# A Nanobody Against a Metal-Binding Protein, One Substitution at a Time

Target, a metal-binding protein from Limimaricola (possibly one domain of it): MKTIRTLATATVFGFAALPVLAQSMTLHKDPNCGCCTAHAEYLRENGFEVEIRETYDLATVNKEAGVPLGQQGCHTAVVDGYAISGHVPADLIKRFLEEKPEGAIGLTLPGMPMGAPGMGDDPEAQLDVMLIDAEGVSHPYPAE

Starting binder, a nanobody: EVQLVESGGGLVQAGGSLRLSCVASGITLSKFINAWYRQPPGNERDWVATINTFATRYADSVKGRFTVSRDNAKNTLYLQMNSLEPEDTATYYCWDLRNGIWGQGTLVTVSS

Predicted complex (target, then binder):
């Protein structure tokens, strides 16, 4: 009596972890803006590839990117041809880039509101993020 | 003094093509956001396409059929419209975001 024991080798199908989001952006900031650098590091921690480009002429960047005067943050990132002005939360940037709202040119969080990413990082802060359309008009873009 | 002037509209059969032009005077287009809009008869003005230094964008209804471009030497914005449909019938306007100005418009009529 010969018992043939087939050794069943269980092949573990490894799930290759895909990057959550590997979006490249160029972040334009004044050389002396520390909170702008903090926002860049925050975006890197949230899956963005961020190239910092220092400039003393953010005004020209904003004009070319279409960020209206009076609605500007302290720095401007360009990602996939969209403008992201100021300390916009990464979750809103990701949703915006996935949605690609018709006629949108970007997002803005004007100024440097306390609690924003890189400005105190308060997840309970009320951040008035706005969508900028192709006419330069801002519309509320609330958190989910 | 500062103005945008559209041209190239007209009557065309469905499936046809047109190229719209928008010539700027008093401003330089090359570094700023420009857009095409259209206003169908009796309707609101709709966004069609945007061009900036970084990218071009299109409304879903025209994607793959329309192409926006600029010629810096001629200070002119273009809209190439292919595979035209009766639903594309509208007055087409160019827009310059930096200066906040519209062109006069050019009428496109697409017949079946």
């Amino acid at each position: 009596m010969k018992t043939i024991r087939t050794l069943a080798t269980a092949t573990v199908f490894g799930f290759a972890a895909l990057p959550v989001l590997a979006q490249s952006m160029t972040l334009h900031k004044d050389p002396n803006c520390g909170c702008c650098t903090a926002h860049a590091e925050y975006l890197r921690e949230n899956g963005f590839e961020v190239e910092i480009r220092e400039t003393y002429d953010l005004a020209t960047v904003n004009k070319e990117a279409g960020v209206p005067l009076g609605q500007q943050g302290c720095h401007t990132a360009v990602v996939d041809g969209y403008a992201i002005s100021g300390h916009v939360p990464a979750d809103l940037i990701k949703r915006f880039l996935e949605e690609k709202p018709e006629g949108a040119i970007g997002l803005t969080l004007p100024g440097m509101p306390m609690g924003a990413p890189g400005m105190g990082d308060d997840p309970e802060a009320q951040l008035d993020v706005m969508l900028i359309d192709a006419e330069g008009v801002s519309h509320p873009y609330p958190a989910e | 003094e500062v103005q945008l002037v559209e041209s190239g509209g007209g009557l065309v059969q469905a499936g046809g093509s047109l190229r719209l032009s928008c010539v700027a005077s008093g401003i330089t287009l090359s570094k700023f956001i420009n857009a095409w809009y259209r206003q169908p008869p009796g309707n609101e003005r709709d966004w069609v396409a945007t061009i900036n230094t970084f990218a071009t964008r299109y409304a879903d209804s025209v994607k793959g059929r329309f192409t926006v471009s600029r010629d810096n030497a001629k200070n002119t914005l273009y809209l190439q419209m292919n595979s035209l449909e009766p639903e594309d019938t509208a007055t087409y306007y160019c827009w310059d975001l930096r200066n906040g100005i519209w062109g006069q418009g050019t009428l496109v009529t697409v017949s079946s």

Residues are numbered sequentially along each chain, so the nanobody numbers are not those of a standard antibody scheme. Structures and rankings alike are computed predictions of interface quality, and no experiment stands behind them.

The site on the target combines a helix end (Lys63, Glu64, Ala65), strand residues (Val78, Tyr82, Ile105, Gly136) and loops (Gly66, Asp80, Gly81, Glu102, Gly103, Ala104, Ala134, Glu135). It therefore offers acidic side chains, one lysine, small greasy patches and exposed backbone. In the starting model, the binder's CDR1 and Phe54 lay over the helix end, Arg57 reached the Asp80 to Tyr82 stretch, and Trp95 and Leu97 of CDR3 met the loop around Glu135. Framework residues Trp47 and Asp60 sat by Glu102.

## Step 1: I33V/R57S

With I33V and R57S made together in the starting design, predicted affinity fell, and neither was kept. Binder Ile33, in CDR1, had nestled against target Ala65, Gly66 and Ile105. Arg57, in CDR2, had used its side chain to hydrogen-bond the backbone of Asp80 while resting on Tyr82. The variant had no reliable modelled pose, so its new contacts are unknown. Serine is much shorter than arginine and uncharged, which may have cost that reach, but the pair leaves the blame undivided.

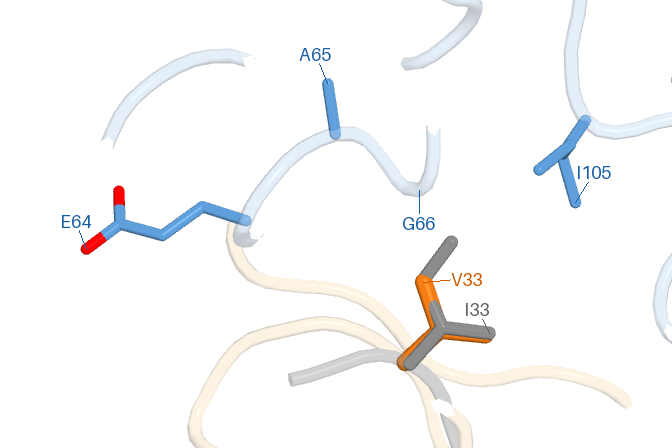
Close-up of I33V laid onto the earlier design's pose, old side chain gray, new one orange, and target Glu64, Ala65, Gly66 and Ile105 blue. Here and below, any dashes link polar atoms that lie close in one sampled model; the text counts only contacts that most of the models share.

## Step 2: T53S

The single substitution T53S ranked lower than the starting design, which remained the best design so far. Thr53, in CDR2, had no steady contact with the target, and the variant's pose was too uncertain to read. Serine keeps the hydroxyl and loses only a methyl group. The contacts do not explain the drop.

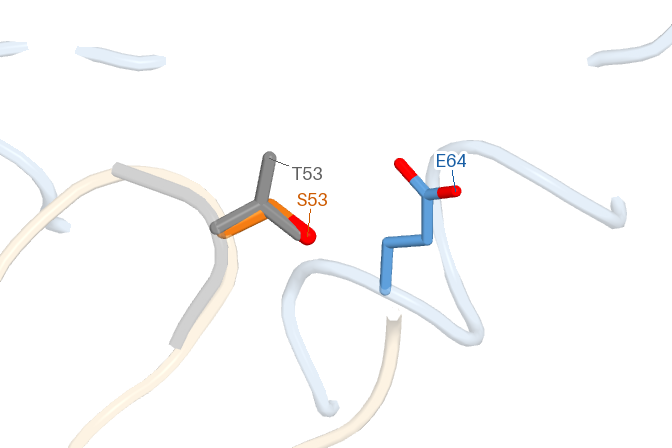
Close-up of T53S in CDR2, with target Glu64.

## Step 3: R98N

R98N, alone in the starting design, was predicted to bind better and was carried forward. Arg98, in CDR3, had sat close to target Lys63, and both side chains are positively charged. Asn98 made only slight contact with the same lysine. The likely gain was relief from repulsion rather than a new attraction, since asparagine is neutral.

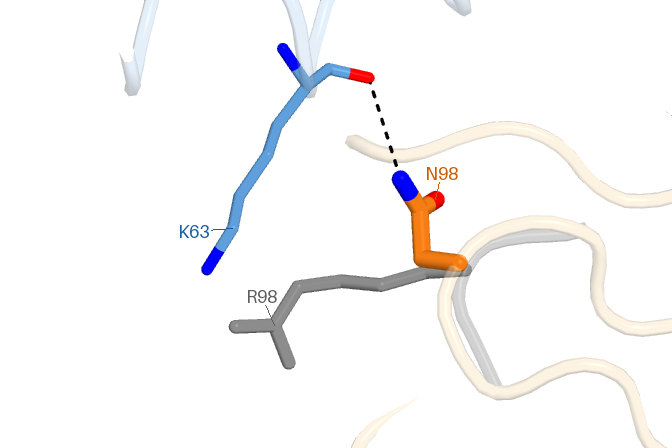
Close-up of R98N in CDR3, with target Lys63.

## Step 4: T50D/G100K

Adding T50D and G100K to the design with Asn98 raised its predicted rank again, and both substitutions were kept. Position 50, in CDR2, grazed target Ile105 and Ala134 before and after; position 100, in CDR3, had no steady contact either way. The visible change was at Arg57, whose side chain exchanged hydrogen bonds to Tyr82 and the backbone of Asp80 for one to the backbone of Gly81, and now also rested on Ile105. How either substitution led to this is not clear from the contacts, and their effects cannot be separated.

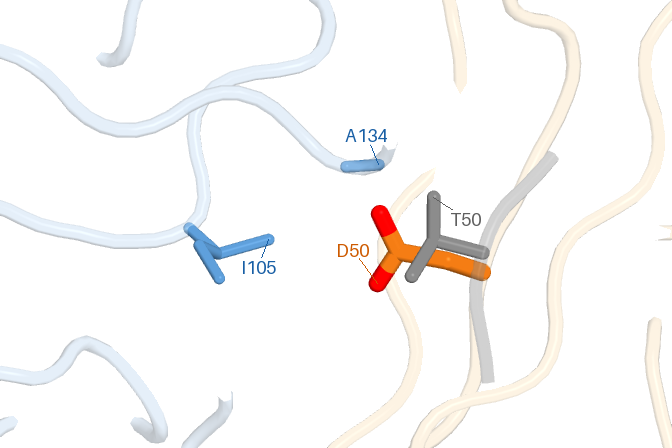
Close-up of T50D in CDR2, with target Ile105 and Ala134.

## Step 5: I33V/T53S

I33V and T53S, now made together in the improved design, ranked higher, and both were carried forward. Ile33 had pressed against target Ala65 and Gly66; Val33 touched them only lightly, along with Lys63 and Glu64. Position 53 grazed Glu64 as either threonine or serine. Lighter contacts do not explain a better prediction. Each substitution had earlier appeared in a lower-ranked variant, so their value seems to depend on the surrounding sequence or on each other.

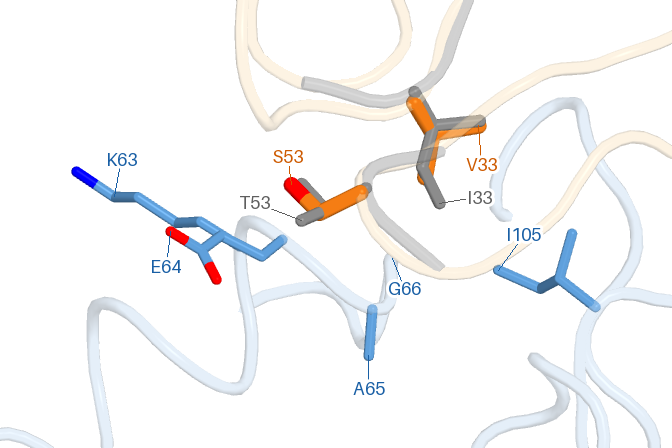
Close-up of I33V and T53S, with target Lys63, Glu64, Ala65, Gly66 and Ile105.

## Step 6: K31G/W95L

The pair K31G and W95L was predicted to bind far worse than the best design so far, which stayed unchanged. Lys31, in CDR1, had lain against target Glu64. Trp95, in CDR3, had hydrogen-bonded the backbone of Ala134 through its side chain and covered Glu135. No dependable pose emerged for the variant. Glycine has no side chain to offer Glu64, and leucine's cannot hydrogen-bond, so either loss could have contributed.

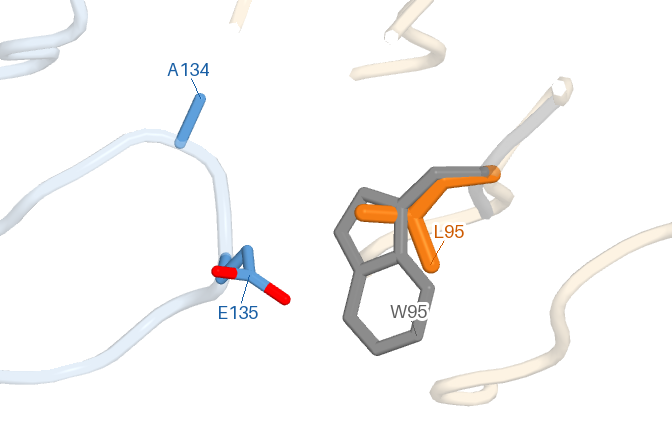
Close-up of W95L laid onto the earlier design's pose, with target Ala134 and Glu135.

## Step 7: F32V/R57Y

With F32V and R57Y together, predicted affinity fell steeply, and neither was kept. Phe32, in CDR1, had rested on target Lys63 and Glu64, while Arg57 held the backbone of Gly81 and lay along Tyr82 and Ile105. The variant's placement could not be modelled with confidence. Valine is smaller than phenylalanine and tyrosine lacks arginine's positive charge; which change mattered more is unresolved.

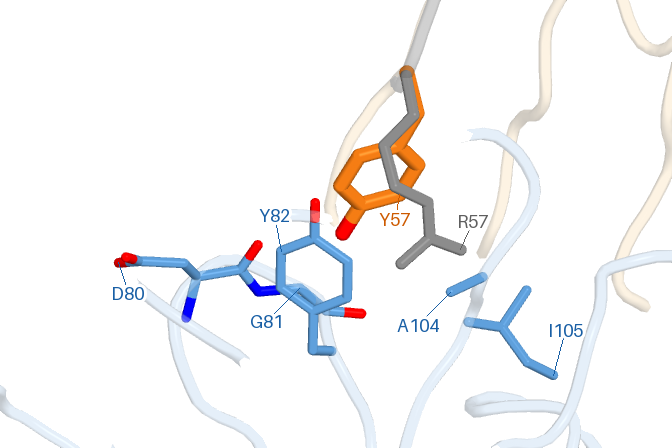
Close-up of R57Y laid onto the earlier design's pose, with target Asp80, Gly81, Tyr82, Ala104 and Ile105.

## Step 8: K31Q/L97I

K31Q and L97I together ranked far lower, leaving the best design so far in place. Gln31 only grazed target Lys63 and Glu64, where Lys31 had sat firmly on Glu64. In CDR3, Leu97 had packed against Gly66 and Glu135; Ile97 instead met Ala134, Glu135 and Gly136. Asn98 even gained a side-chain hydrogen bond to the backbone of Lys63. Losing the positive charge opposite Glu64 may have hurt, though the new residue at 97 could share the cost.

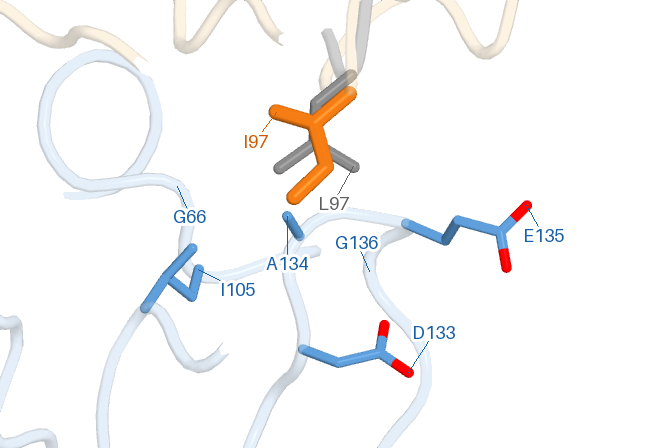
Close-up of L97I in CDR3, with target Gly66, Ile105, Asp133, Ala134, Glu135 and Gly136.

## Step 9: L97V

L97V on its own was predicted to bind far worse and was not kept. Val97 made only glancing contact with target Ile105, Ala134, Glu135 and Gly136, in place of leucine's firm packing on Gly66 and Glu135. Elsewhere, Lys31 came off Glu64 and Asp60 no longer packed against Glu102, while Asn98 gained a side-chain hydrogen bond to the backbone of Lys63. Valine's shorter side chain probably filled this spot less well.

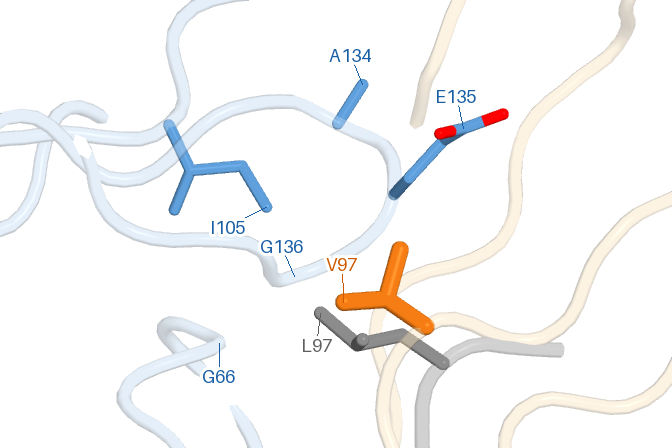
Close-up of L97V in CDR3, with target Gly66, Ile105, Ala134, Glu135 and Gly136.

## Step 10: K31G

K31G alone sent the predicted rank down sharply, so Lys31 stayed. This lysine had lain against target Glu64, and the variant gave no trustworthy pose to compare. Because nothing else changed, the fall belongs to this substitution. A plausible reason is that glycine removes both the side chain and its positive charge from beside an acidic residue.

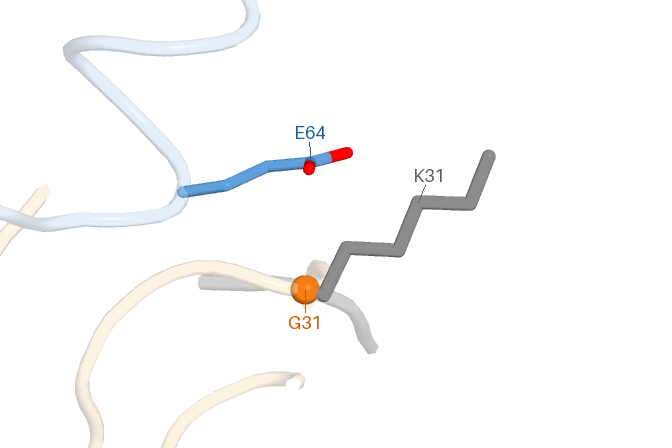
Close-up of K31G laid onto the earlier design's pose, with target Glu64.

## Step 11: T28S/K31G

T28S joined with K31G also ranked far below the best design so far, and neither was adopted. Thr28, in CDR1, had no steady target contact, whereas Lys31 again gave up its place against Glu64. The modelled pose was unreliable. Losing the lysine, already costly alone, is enough to account for the direction of the result; the effect of Ser28 remains unknown.

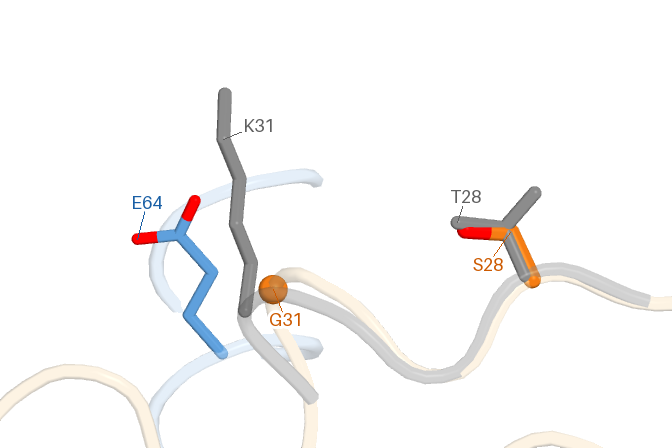
Close-up of T28S and K31G laid onto the earlier design's pose, with target Glu64.

## Step 12: S30K/W95L

The combination of S30K and W95L was predicted to bind far worse, and the best design so far held. Position 30, in CDR1, had no steady contact as serine or lysine. Leu95 lost everything Trp95 had made with target Ala134 and Glu135. Tyr37 also let go of Glu135, and Asn52 lost its bond to the backbone of Gly81. New side-chain hydrogen bonds, from Ser53 to Glu64 and from Arg57 to the backbones of Gly103 and Ala104, did not rescue the ranking. The missing aromatic bulk at 95 is a likely contributor, though Lys30 was not tested apart from it.

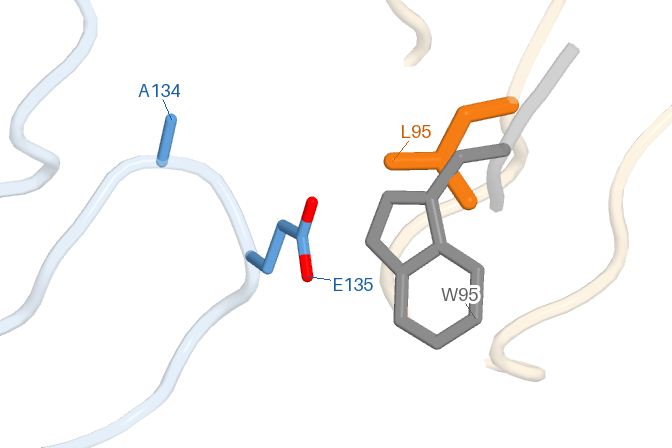
Close-up of W95L in CDR3, with target Ala134 and Glu135.

## Step 13: S30K/L97V

S30K paired with L97V brought another large fall in predicted affinity, and both were dropped. Ser30 had made no steady contact; Leu97 had packed on target Gly66 and Glu135. No pose could be trusted for the variant. The smaller valine had already ranked far lower alone, so it may explain much of this result, while the contribution of Lys30 stays open.

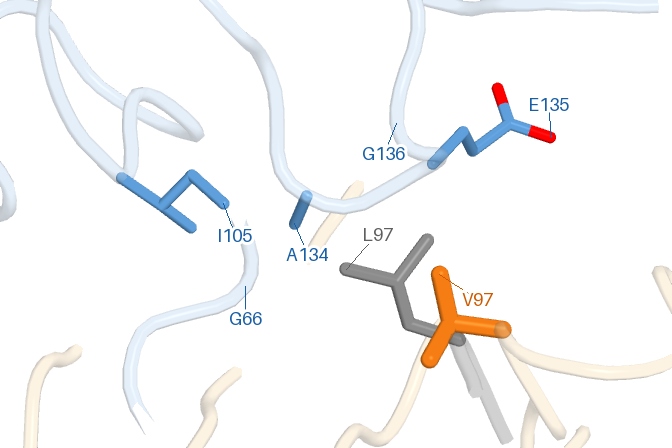
Close-up of L97V laid onto the earlier design's pose, with target Gly66, Ile105, Ala134, Glu135 and Gly136.

## Step 14: R57Y/N98Y

R57Y and N98Y together ranked far lower than the best design so far, which was retained. Arg57 had bonded to the backbone of target Gly81 and packed on Tyr82 and Ile105; Asn98 had merely brushed Lys63. The model gave no clear placement for either tyrosine. Loss of arginine's charged, hydrogen-bonding side chain may have mattered, but the bulkier residue at 98 could have contributed too.

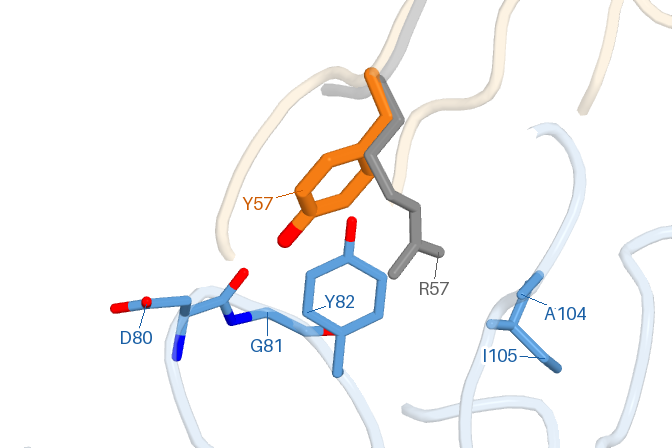
Close-up of R57Y laid onto the earlier design's pose, with target Asp80, Gly81, Tyr82, Ala104 and Ile105.

## Step 15: N34L

N34L, a lone substitution in CDR1, was predicted to bind far worse and was not kept. Neither Asn34 nor Leu34 had a steady target contact, yet the modelled pose shifted: Lys31 left target Glu64, and Asp60 no longer packed on Glu102. Swapping a polar side chain for a greasy one may have acted indirectly, through the binder itself, but the contacts do not show how.

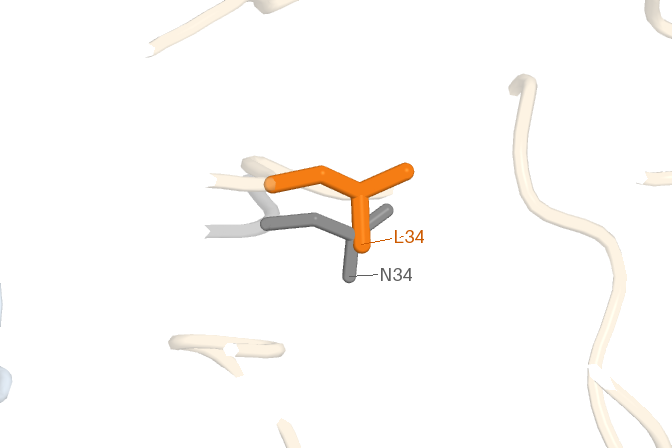
Close-up of N34L in CDR1; no target residue lies close enough to be drawn.

## Step 16: F54K/W95M

F54K and W95M together caused a large drop in predicted rank, and neither was carried forward. Phe54, in CDR2, had covered target Glu64, Ala65 and Val78, while Trp95 had held the backbone of Ala134 and packed on Glu135. The variant's pose was not dependable. Both changes remove an aromatic ring, which may have weakened packing at two places, but their shares cannot be separated.

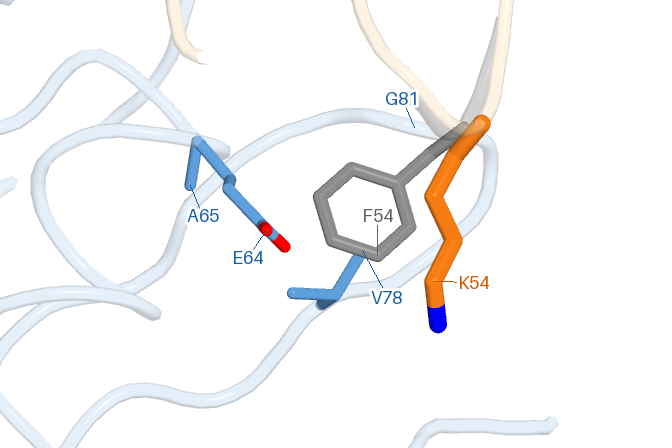
Close-up of F54K laid onto the earlier design's pose, with target Glu64, Ala65, Val78 and Gly81.

## The best design overall

The best design overall was the one reached in step 5, carrying I33V, T50D, T53S, R98N and G100K. It ranked far higher than the starting design, with a confidently predicted interface.

Final binder: EVQLVESGGGLVQAGGSLRLSCVASGITLSKFVNAWYRQPPGNERDWVADINSFATRYADSVKGRFTVSRDNAKNTLYLQMNSLEPEDTATYYCWDLNNKIWGQGTLVTVSS

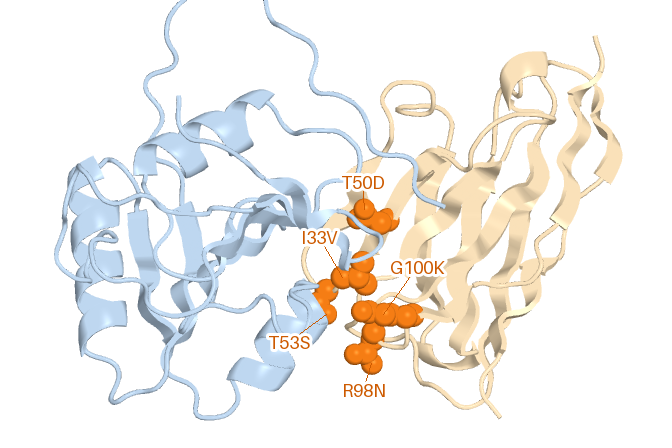
The whole final complex, target pale blue and binder pale orange, with the side chains that differ from the start as orange spheres.

## What this target wants from a binder

The predictions favor a positively charged side chain at position 31, facing target Glu64: glycine alone was costly, and glutamine ranked far lower alongside L97I. They favor leucine at 97, against Gly66 and Glu135. Valine alone was costly there, and isoleucine did no better in its one pairing.

Trp95 appears to anchor the Ala134 and Glu135 loop, combining aromatic bulk with a hydrogen bond. Leucine and methionine ranked far lower there, though always with a partner substitution. Arg57 likewise looks valuable for reaching backbone around Gly81 and packing on Tyr82 and Ile105; serine and tyrosine were tried only in pairs. Aromatic residues at 32 and 54 suit the helix end in the model, with the same caution.

Near Lys63, position 98 is best kept free of positive charge. Small, neutral asparagine improved the prediction; tyrosine did not, but it came with R57Y. Asn34 deserves protection even without touching the target. Valine at 33 and serine at 53 are acceptable in the final background, while aspartate at 50 and lysine at 100 helped as a pair, for reasons the contacts leave open.

Tyr37, Trp47, Asn52, Asp60 and Trp102 also contribute modelled contacts, but were never varied, so their importance remains untested even in prediction. Above all, the predictions advise against trimming or neutralizing Lys31, shortening Leu97, or judging a substitution only by the contacts it makes itself.